Biochemist: The target is a threonine transporter from Pseudomonadota.

Target sequence: MDTIMSQEHKPITFNSPLEAGIRAVSILGAAYPQTYDLQRLVALDYLLVHTGDIDGPDNLHPPTPMRSAELLVRRKLVEQSLLLMMTRDLVEREVTSEGIKYGAGENAATFLSSVSSNYLLSLKDRAVWLVETIGDLTDEQFKGMMRRFFDKWVEQFQSIEQSLGGEV

Starting minibinder: MKKKKLTKEEKEQLKKKKYFLNILADAVLEQVKLAPEYTTEQHLEQVDDIEQIAKDNDMADYDVEDLREIIRNR

Folding the sequences together gives this model.
Amino acid sequence: MDTIMSQEHKPITFNSPLEAGIRAVSILGAAYPQTYDLQRLVALDYLLVHTGDIDGPDNLHPPTPMRSAELLVRRKLVEQSLLLMMTRDLVEREVTSEGIKYGAGENAATFLSSVSSNYLLSLKDRAVWLVETIGDLTDEQFKGMMRRFFDKWVEQFQSIEQSLGGEV
Amino acid sequence: MKKKKLTKEEKEQLKKKKYFLNILADAVLEQVKLAPEYTTEQHLEQVDDIEQIAKDNDMADYDVEDLREIIRNR
């Protein structure tokens, strides 16, 4: 029995900062030297395991309802995961005039070359496909795509960003 | 017919798996120092995740108990 079958039956268990961090490093490694802000990484994290929703490889995770509580949880999870992976130079944070961007750190390639499970190899393959398919979209193109699939999500993600600047 | 002797390729794969898991363990340990707002239980949940990841990567014997003790005694 292989690990992919095991993970399809435990979606909440695999939403830890470690699991989200491995996904983030996979995305950022595939995109190198491109960097992304948190909003785009949250969307890419969702799509990485739901590539079938955008006519890509079969989904790795079951569908998730797109509600404001789940958007907040995923945003917090991805942010925590980036900080976790920065401690090992798997992710690098860059402060720019447009805000905080994240990219693959100097250890990302070596780390990704060390994965061996079928599930993690599948994540790496999906990350490459995802970045090649939508990784170069402009901010306007990306928002347009997200609006078609996640109209409520885009509005609530922006509202969550403004709330986190002051309070919940 | 015991397979105690590892080939060169098997030794290299074992090193890669240990490197992978050690990176995750080191990340959690560093987070313990940098994120005082997390509870002991929250840190231990991440150690449970490392243990599960190890099983998924054919490293079921990967030992996380020293990490748990460090977290419990912080």

Structural biologist: Every structure and binding outcome here is computed, not measured.

Biochemist: The first candidate is Phe20Lys/Ile53Val. In the binder's first helix, Phe20 rests against target Phe111, Val115 and Leu120. In its second, Ile53 grazes target Glu19 and Ile22. What happens?

Structural biologist: Predicted binding is much weaker, and no reliable pose emerges. A charged lysine probably suits that greasy patch poorly, though the swaps aren't separated.

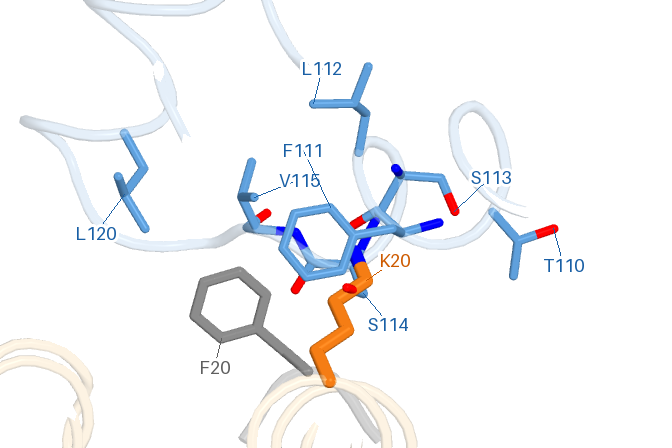
Phe20Lys overlaid on the earlier pose near target Phe111, Val115 and Leu120, with old side chains gray, new ones orange and target residues blue. These views use one predicted model apiece and draw its polar contacts as dashes; some don't hold up in repeat predictions, and the text doesn't count them.

Biochemist: What about Glu45Tyr/Gln46Met, in the second helix? Glu45 has no lasting contact, while Gln46 touches target Pro17.

Structural biologist: Predicted binding is stronger, making this the current lead. Tyr45 meets target Phe14, and Met46 reaches Phe14, Pro17, Leu18 and Leu84. Together they likely bury more nonpolar surface.

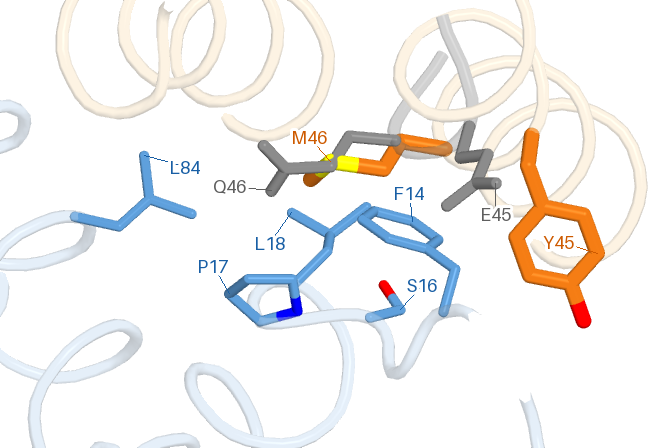
Glu45Tyr/Gln46Met beside target Phe14, Pro17, Leu18 and Leu84.

Biochemist: And Leu24Phe/Asp26Tyr, in the first helix? Leu24 contacts target Leu18 and Phe111, and Asp26 lies against Arg88.

Structural biologist: It gives much weaker predicted binding and no dependable placement. The rings may crowd the interface, and a negative charge near the arginine disappears.

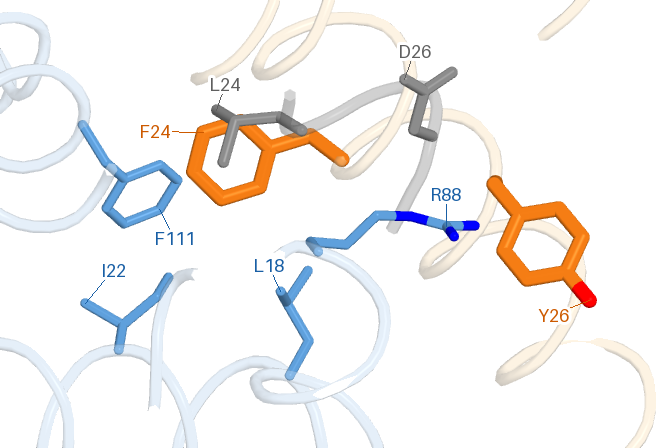
Leu24Phe/Asp26Tyr near target Leu18, Ile22, Arg88 and Phe111.

Biochemist: How does Lys16Ile/Leu24Val/Tyr45Ser fare? The original residues touch the target at Ser114, at Leu18 and Phe111, and at Phe14, respectively.

Structural biologist: Predicted binding is far weaker, with the pose uncertain. Shortening two packing side chains could leave gaps, but no single swap can be blamed.

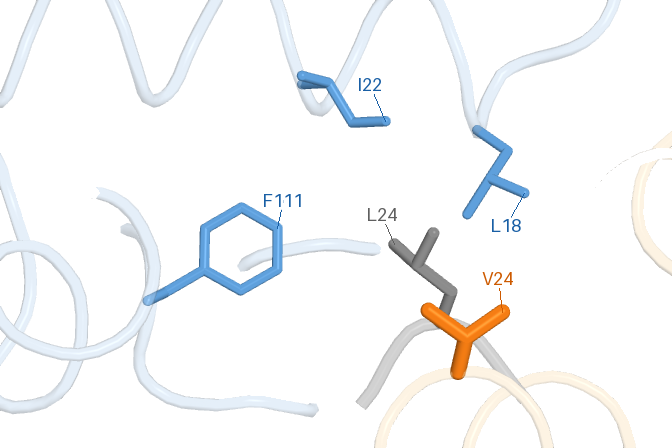
Leu24Val overlaid on the earlier pose near target Leu18, Ile22 and Phe111.

Biochemist: Take Ala27Glu/Tyr38Gln/Asn57Gln. Ala27 faces target Leu84 and Arg88. Tyr38, in the binder's loop, touches target Phe14 and hydrogen-bonds to Gln80. Asn57 bonds to the backbone of target Ser117.

Structural biologist: The candidate has much weaker predicted binding and no trustworthy pose. Burying a charge beside the target's leucine may be costly, as may losing the tyrosine.

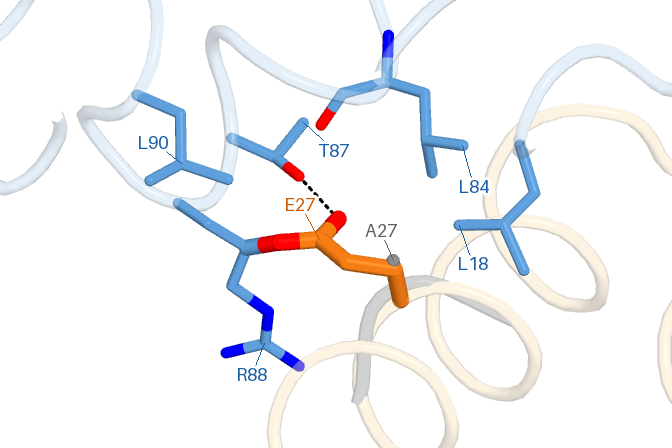
Ala27Glu near target Leu18, Leu84 and Arg88.

Biochemist: What of Met46Phe alone, where methionine spans target Phe14, Pro17, Leu18 and Leu84?

Structural biologist: Predicted binding is weaker. Of those partners, phenylalanine keeps only Pro17. A rigid ring apparently cannot follow this surface as the flexible methionine does.

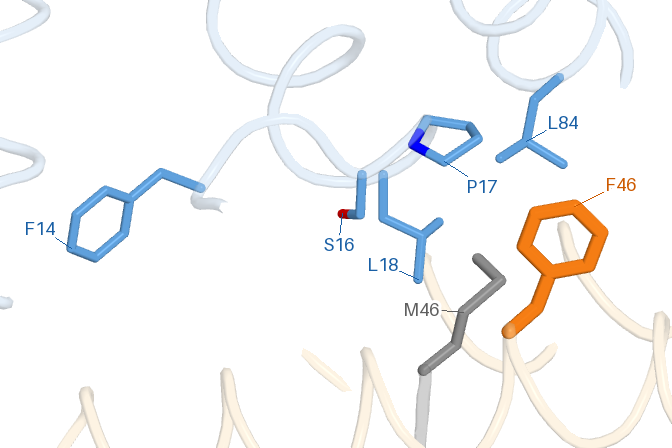
Met46Phe beside target Phe14, Pro17, Leu18 and Leu84.

Biochemist: And Leu24Met, replacing the leucine against target Leu18 and Phe111?

Structural biologist: That weakens predicted binding. Methionine keeps both partners and adds target Ile22, while binder Asp49 gains a salt bridge to target Lys10. The contacts don't explain the loss.

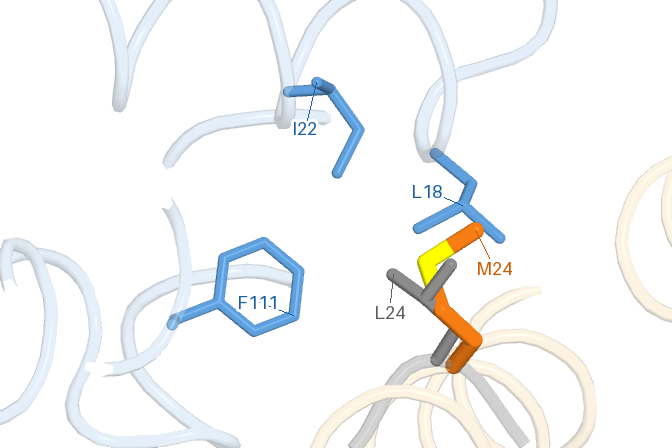
Leu24Met among target Leu18, Ile22 and Phe111.

Biochemist: Consider Asp26Glu/Tyr38Phe/Tyr45Ala. Asp26 touches target Arg88, both tyrosines touch Phe14, and Tyr38 also hydrogen-bonds to Gln80.

Structural biologist: Predicted binding becomes much weaker. Glu26 forms a salt bridge with target Arg88, but Phe38, lacking a hydroxyl, merely rests on Gln80, and Ala45 holds no contact. Losing the hydrogen bond and the packing on Phe14 probably outweighs the bridge.

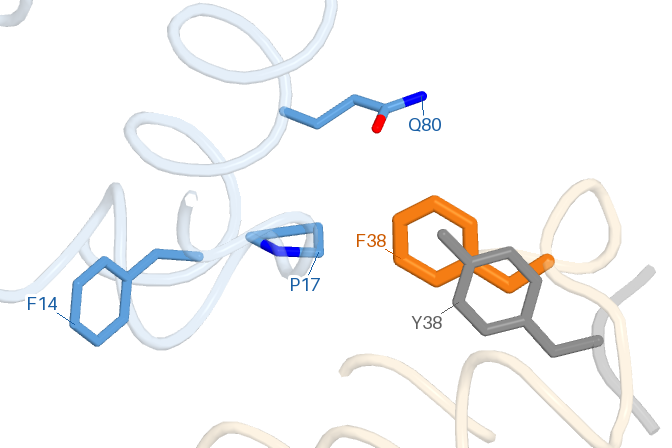
Tyr38Phe near target Phe14, Pro17 and Gln80.

Biochemist: What does Phe20Met do where the ring meets target Phe111, Val115 and Leu120?

Structural biologist: It makes predicted binding weaker. Methionine keeps Phe111 and Val115 and adds Ser114, but loses Leu120. Despite new contacts elsewhere, this patch seems to prefer a broad aromatic side chain.

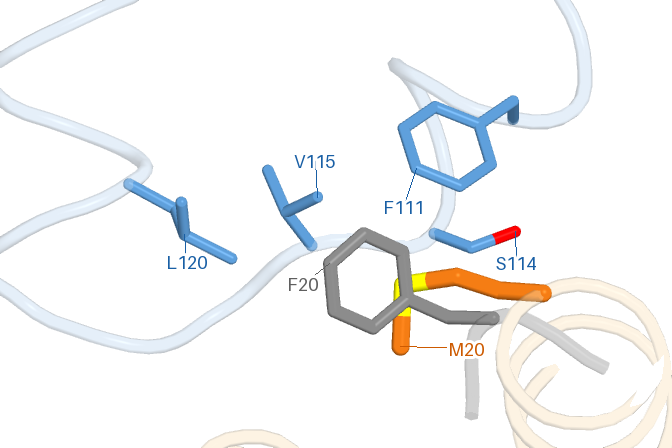
Phe20Met beside target Phe111, Ser114, Val115 and Leu120.

Biochemist: Then Lys16Tyr/Leu24Met/Asp56Val? Lys16 touches target Ser114, Leu24 meets Leu18 and Phe111, and Asp56, in the second helix, only brushes Ser117.

Structural biologist: Far weaker binding is predicted, without a settled pose. Leu24Met costs less alone, so the other swaps probably add to the damage.

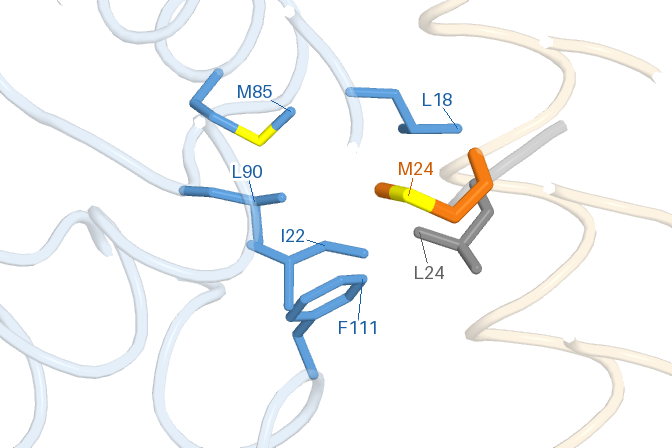
Leu24Met near target Leu18, Ile22 and Phe111.

Biochemist: How about Ala27Leu, at the first-helix alanine facing target Leu84 and Arg88?

Structural biologist: Predicted binding is stronger, and this becomes the current lead. Leucine keeps both partners and reaches Leu18 and Met85, plausibly filling a nonpolar hollow. Binder Glu30 gains a salt bridge to target Arg88, although binder Leu24 and Ile50 ease away from target Leu18.

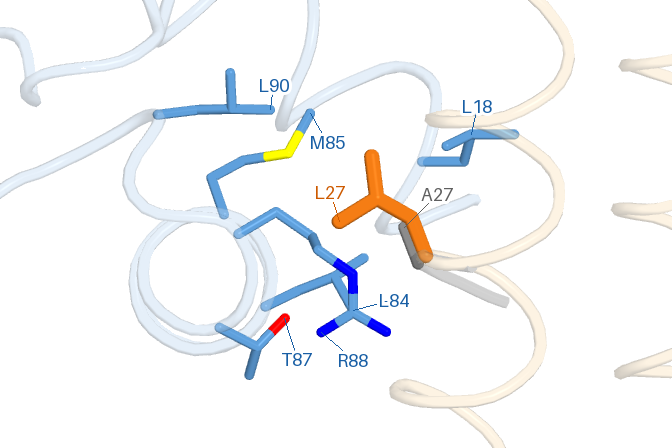
Ala27Leu among target Leu18, Leu84, Met85 and Arg88.

Biochemist: And Leu24Ile/Leu27Ala/Ile53Leu? Leu24 now touches target Ile22 and Phe111, Leu27 contacts Leu18, Leu84, Met85 and Arg88, and Ile53 skims Ile22 and Leu120.

Structural biologist: Predicted binding turns much weaker. Ile24 trades target Ile22 for Leu18, Leu53 hardly reaches Leu120, and Ala27 gives up Leu18 and Met85. Reopening that hollow likely contributes.

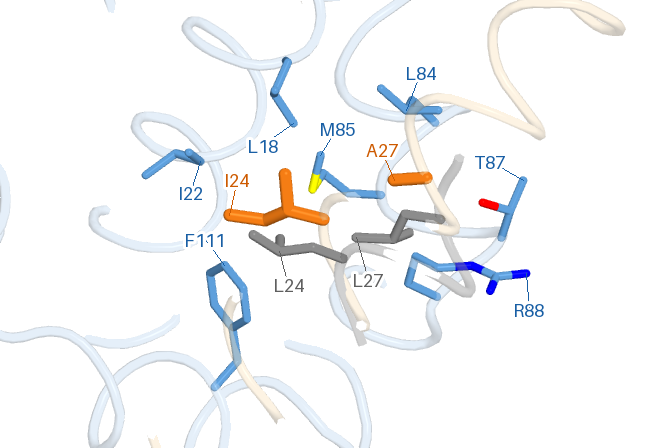
Leu24Ile/Leu27Ala near target Leu18, Leu84, Met85 and Phe111.

Biochemist: What about Ala35Phe/Ile50Val/Asn57Ser? Ala35, in the loop, has no stable partner. In the second helix, Ile50 grazes target Leu18, and Asn57 hydrogen-bonds to Ser116 and Ser117.

Structural biologist: Stronger binding is predicted, so the current lead takes all three swaps. Phe35 lies against target Pro17 and Gln80, Val50 still grazes Leu18, and Ser57 loses the hydrogen bonds. Binder Ile53 settles onto target Leu120. Better packing may be responsible, but no swap is isolated.

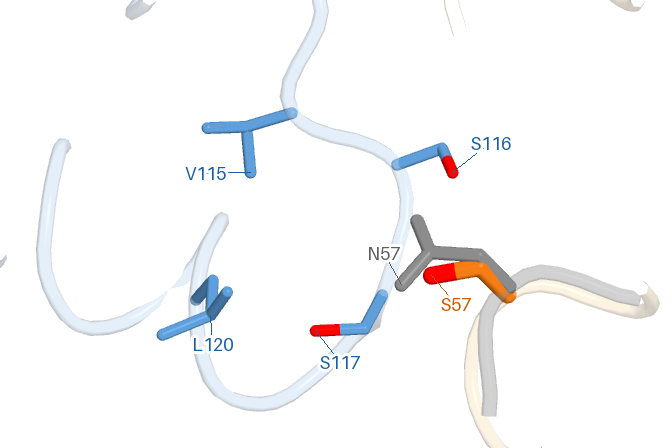
Asn57Ser near target Ser116, Ser117 and Leu120.

Biochemist: Now Lys17Tyr, where the first-helix lysine touches target Ser116?

Structural biologist: Predicted binding comes out weaker. Tyrosine touches the same serine, and binder Leu24 regains target Ile22, so the contacts offer no clear reason.

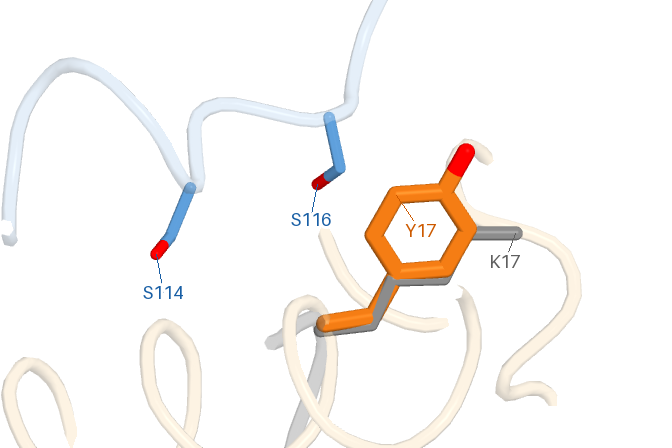
Lys17Tyr beside target Ser114 and Ser116.

Biochemist: And Glu30Asn? That first-helix glutamate touches target Thr87 and forms a salt bridge with Arg88.

Structural biologist: Predicted binding is about unchanged, so the current lead keeps glutamate. Asparagine loses Arg88 but hydrogen-bonds to Thr87, perhaps exchanging one polar interaction for a comparable one.

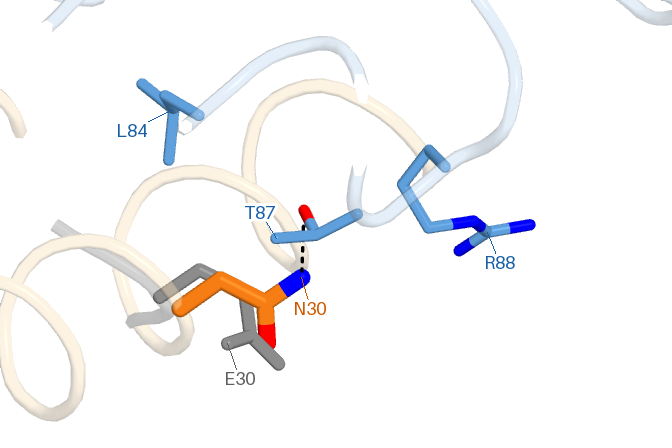
Glu30Asn near target Thr87 and Arg88.

Biochemist: How does Phe35Tyr/Glu41Tyr/Asp56Thr do? Phe35 contacts target Pro17 and Gln80. In the second helix, Glu41 has no regular partner and Asp56 brushes target Ser117.

Structural biologist: Predicted binding is much weaker. Tyr35 adds a hydrogen bond to the backbone of target Gln80, while Tyr41 and Thr56 make no lasting contact. The binder shifts, separating its Leu24 from target Phe111 and its Ile53 from Leu120, which may cost more than the bond supplies.

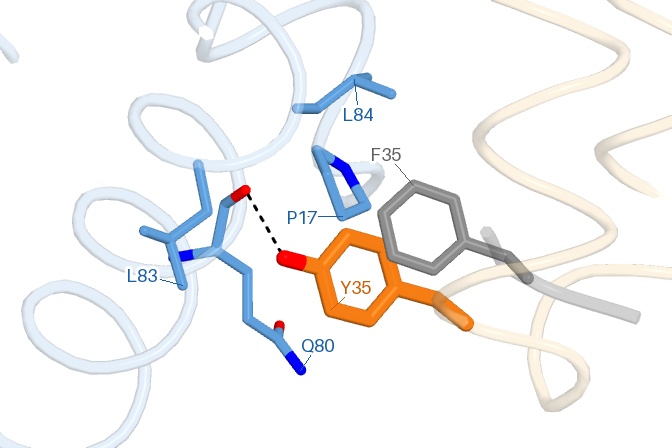
Phe35Tyr near target Pro17, Gln80 and Leu84.

Biochemist: What about Phe35Ala, removing the ring from target Pro17 and Gln80?

Structural biologist: Predicted binding stays roughly level, and the current lead stands. Alanine loses both contacts, so the ring looks dispensable. The earlier gain may therefore owe more to Ile50Val, Asn57Ser or both.

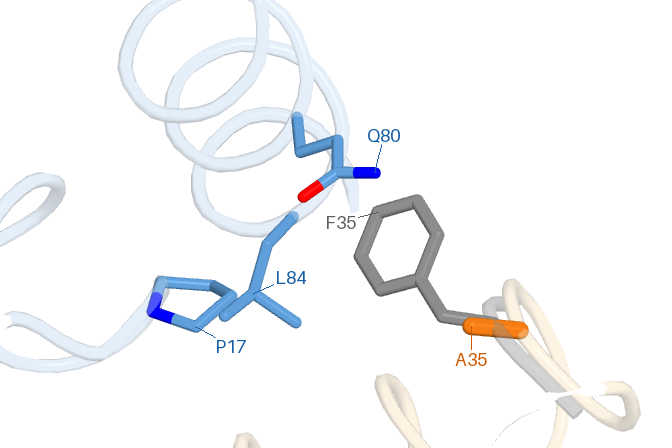
Phe35Ala near target Pro17, Gln80 and Leu84.

Biochemist: And Gln31Phe/Phe35Gln? Gln31, in the first helix, touches target Pro17, while Phe35 touches Pro17 and Gln80.

Structural biologist: There is little change in predicted binding, so neither swap is kept. Phe31 covers target Pro17 and Leu84, while Gln35 scarcely reaches Gln80. Moving the ring seems to redistribute packing without improving it.

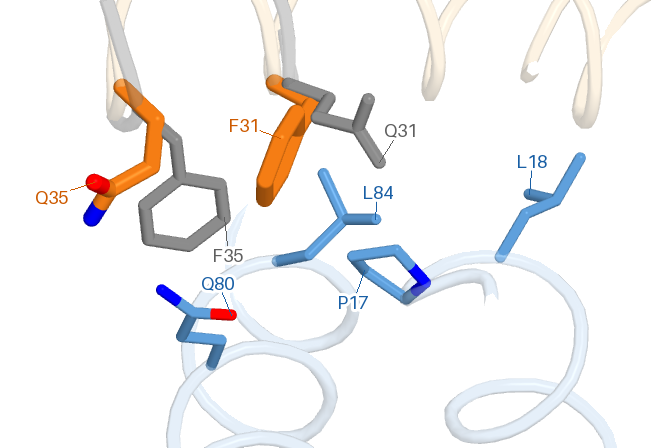
Gln31Phe/Phe35Gln near target Pro17, Leu18, Gln80 and Leu84.

Biochemist: Which design is best overall?

Structural biologist: The one carrying Ala27Leu/Ala35Phe/Glu45Tyr/Gln46Met/Ile50Val/Asn57Ser. Its predicted binding is much stronger than the starting design's, and its interface is modelled with confidence.

Final sequence: MKKKKLTKEEKEQLKKKKYFLNILADLVLEQVKLFPEYTTEQHLYMVDDVEQIAKDSDMADYDVEDLREIIRNR

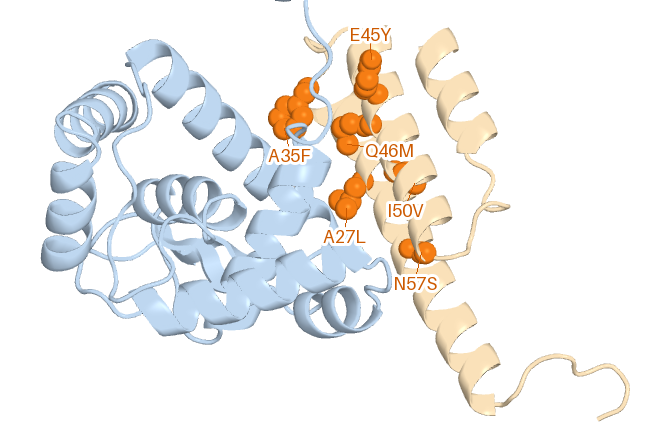
The final complex, with the target pale blue, the binder pale orange and side chains that differ from the start as orange spheres.

Biochemist: So what does this target want from a binder?

Structural biologist: The predictions favor well-fitted nonpolar side chains. That means phenylalanine at binder position 20 against target Phe111, Val115 and Leu120, leucine at 24 against Phe111, and leucine at 27 among Leu18, Leu84, Met85 and Arg88. Position 46 suits a flexible methionine near target Leu18.

Around that core, the favored design has Tyr38 hydrogen-bonding to target Gln80, Tyr45 now against target Pro11, Ile53 against target Leu120, and acids at 26 and 30 pairing with target Arg88. Position 30 also accepts asparagine, and position 35 can do without its ring.

The predictions disfavor methionine at 20 or 24, phenylalanine at 46 and tyrosine at 17. Charges at 20 or 27 and removal of the tyrosines at 38 and 45 also look risky, though they appear only alongside other swaps. An extra contact or hydrogen bond is no guarantee of stronger predicted binding, particularly when existing packing is lost.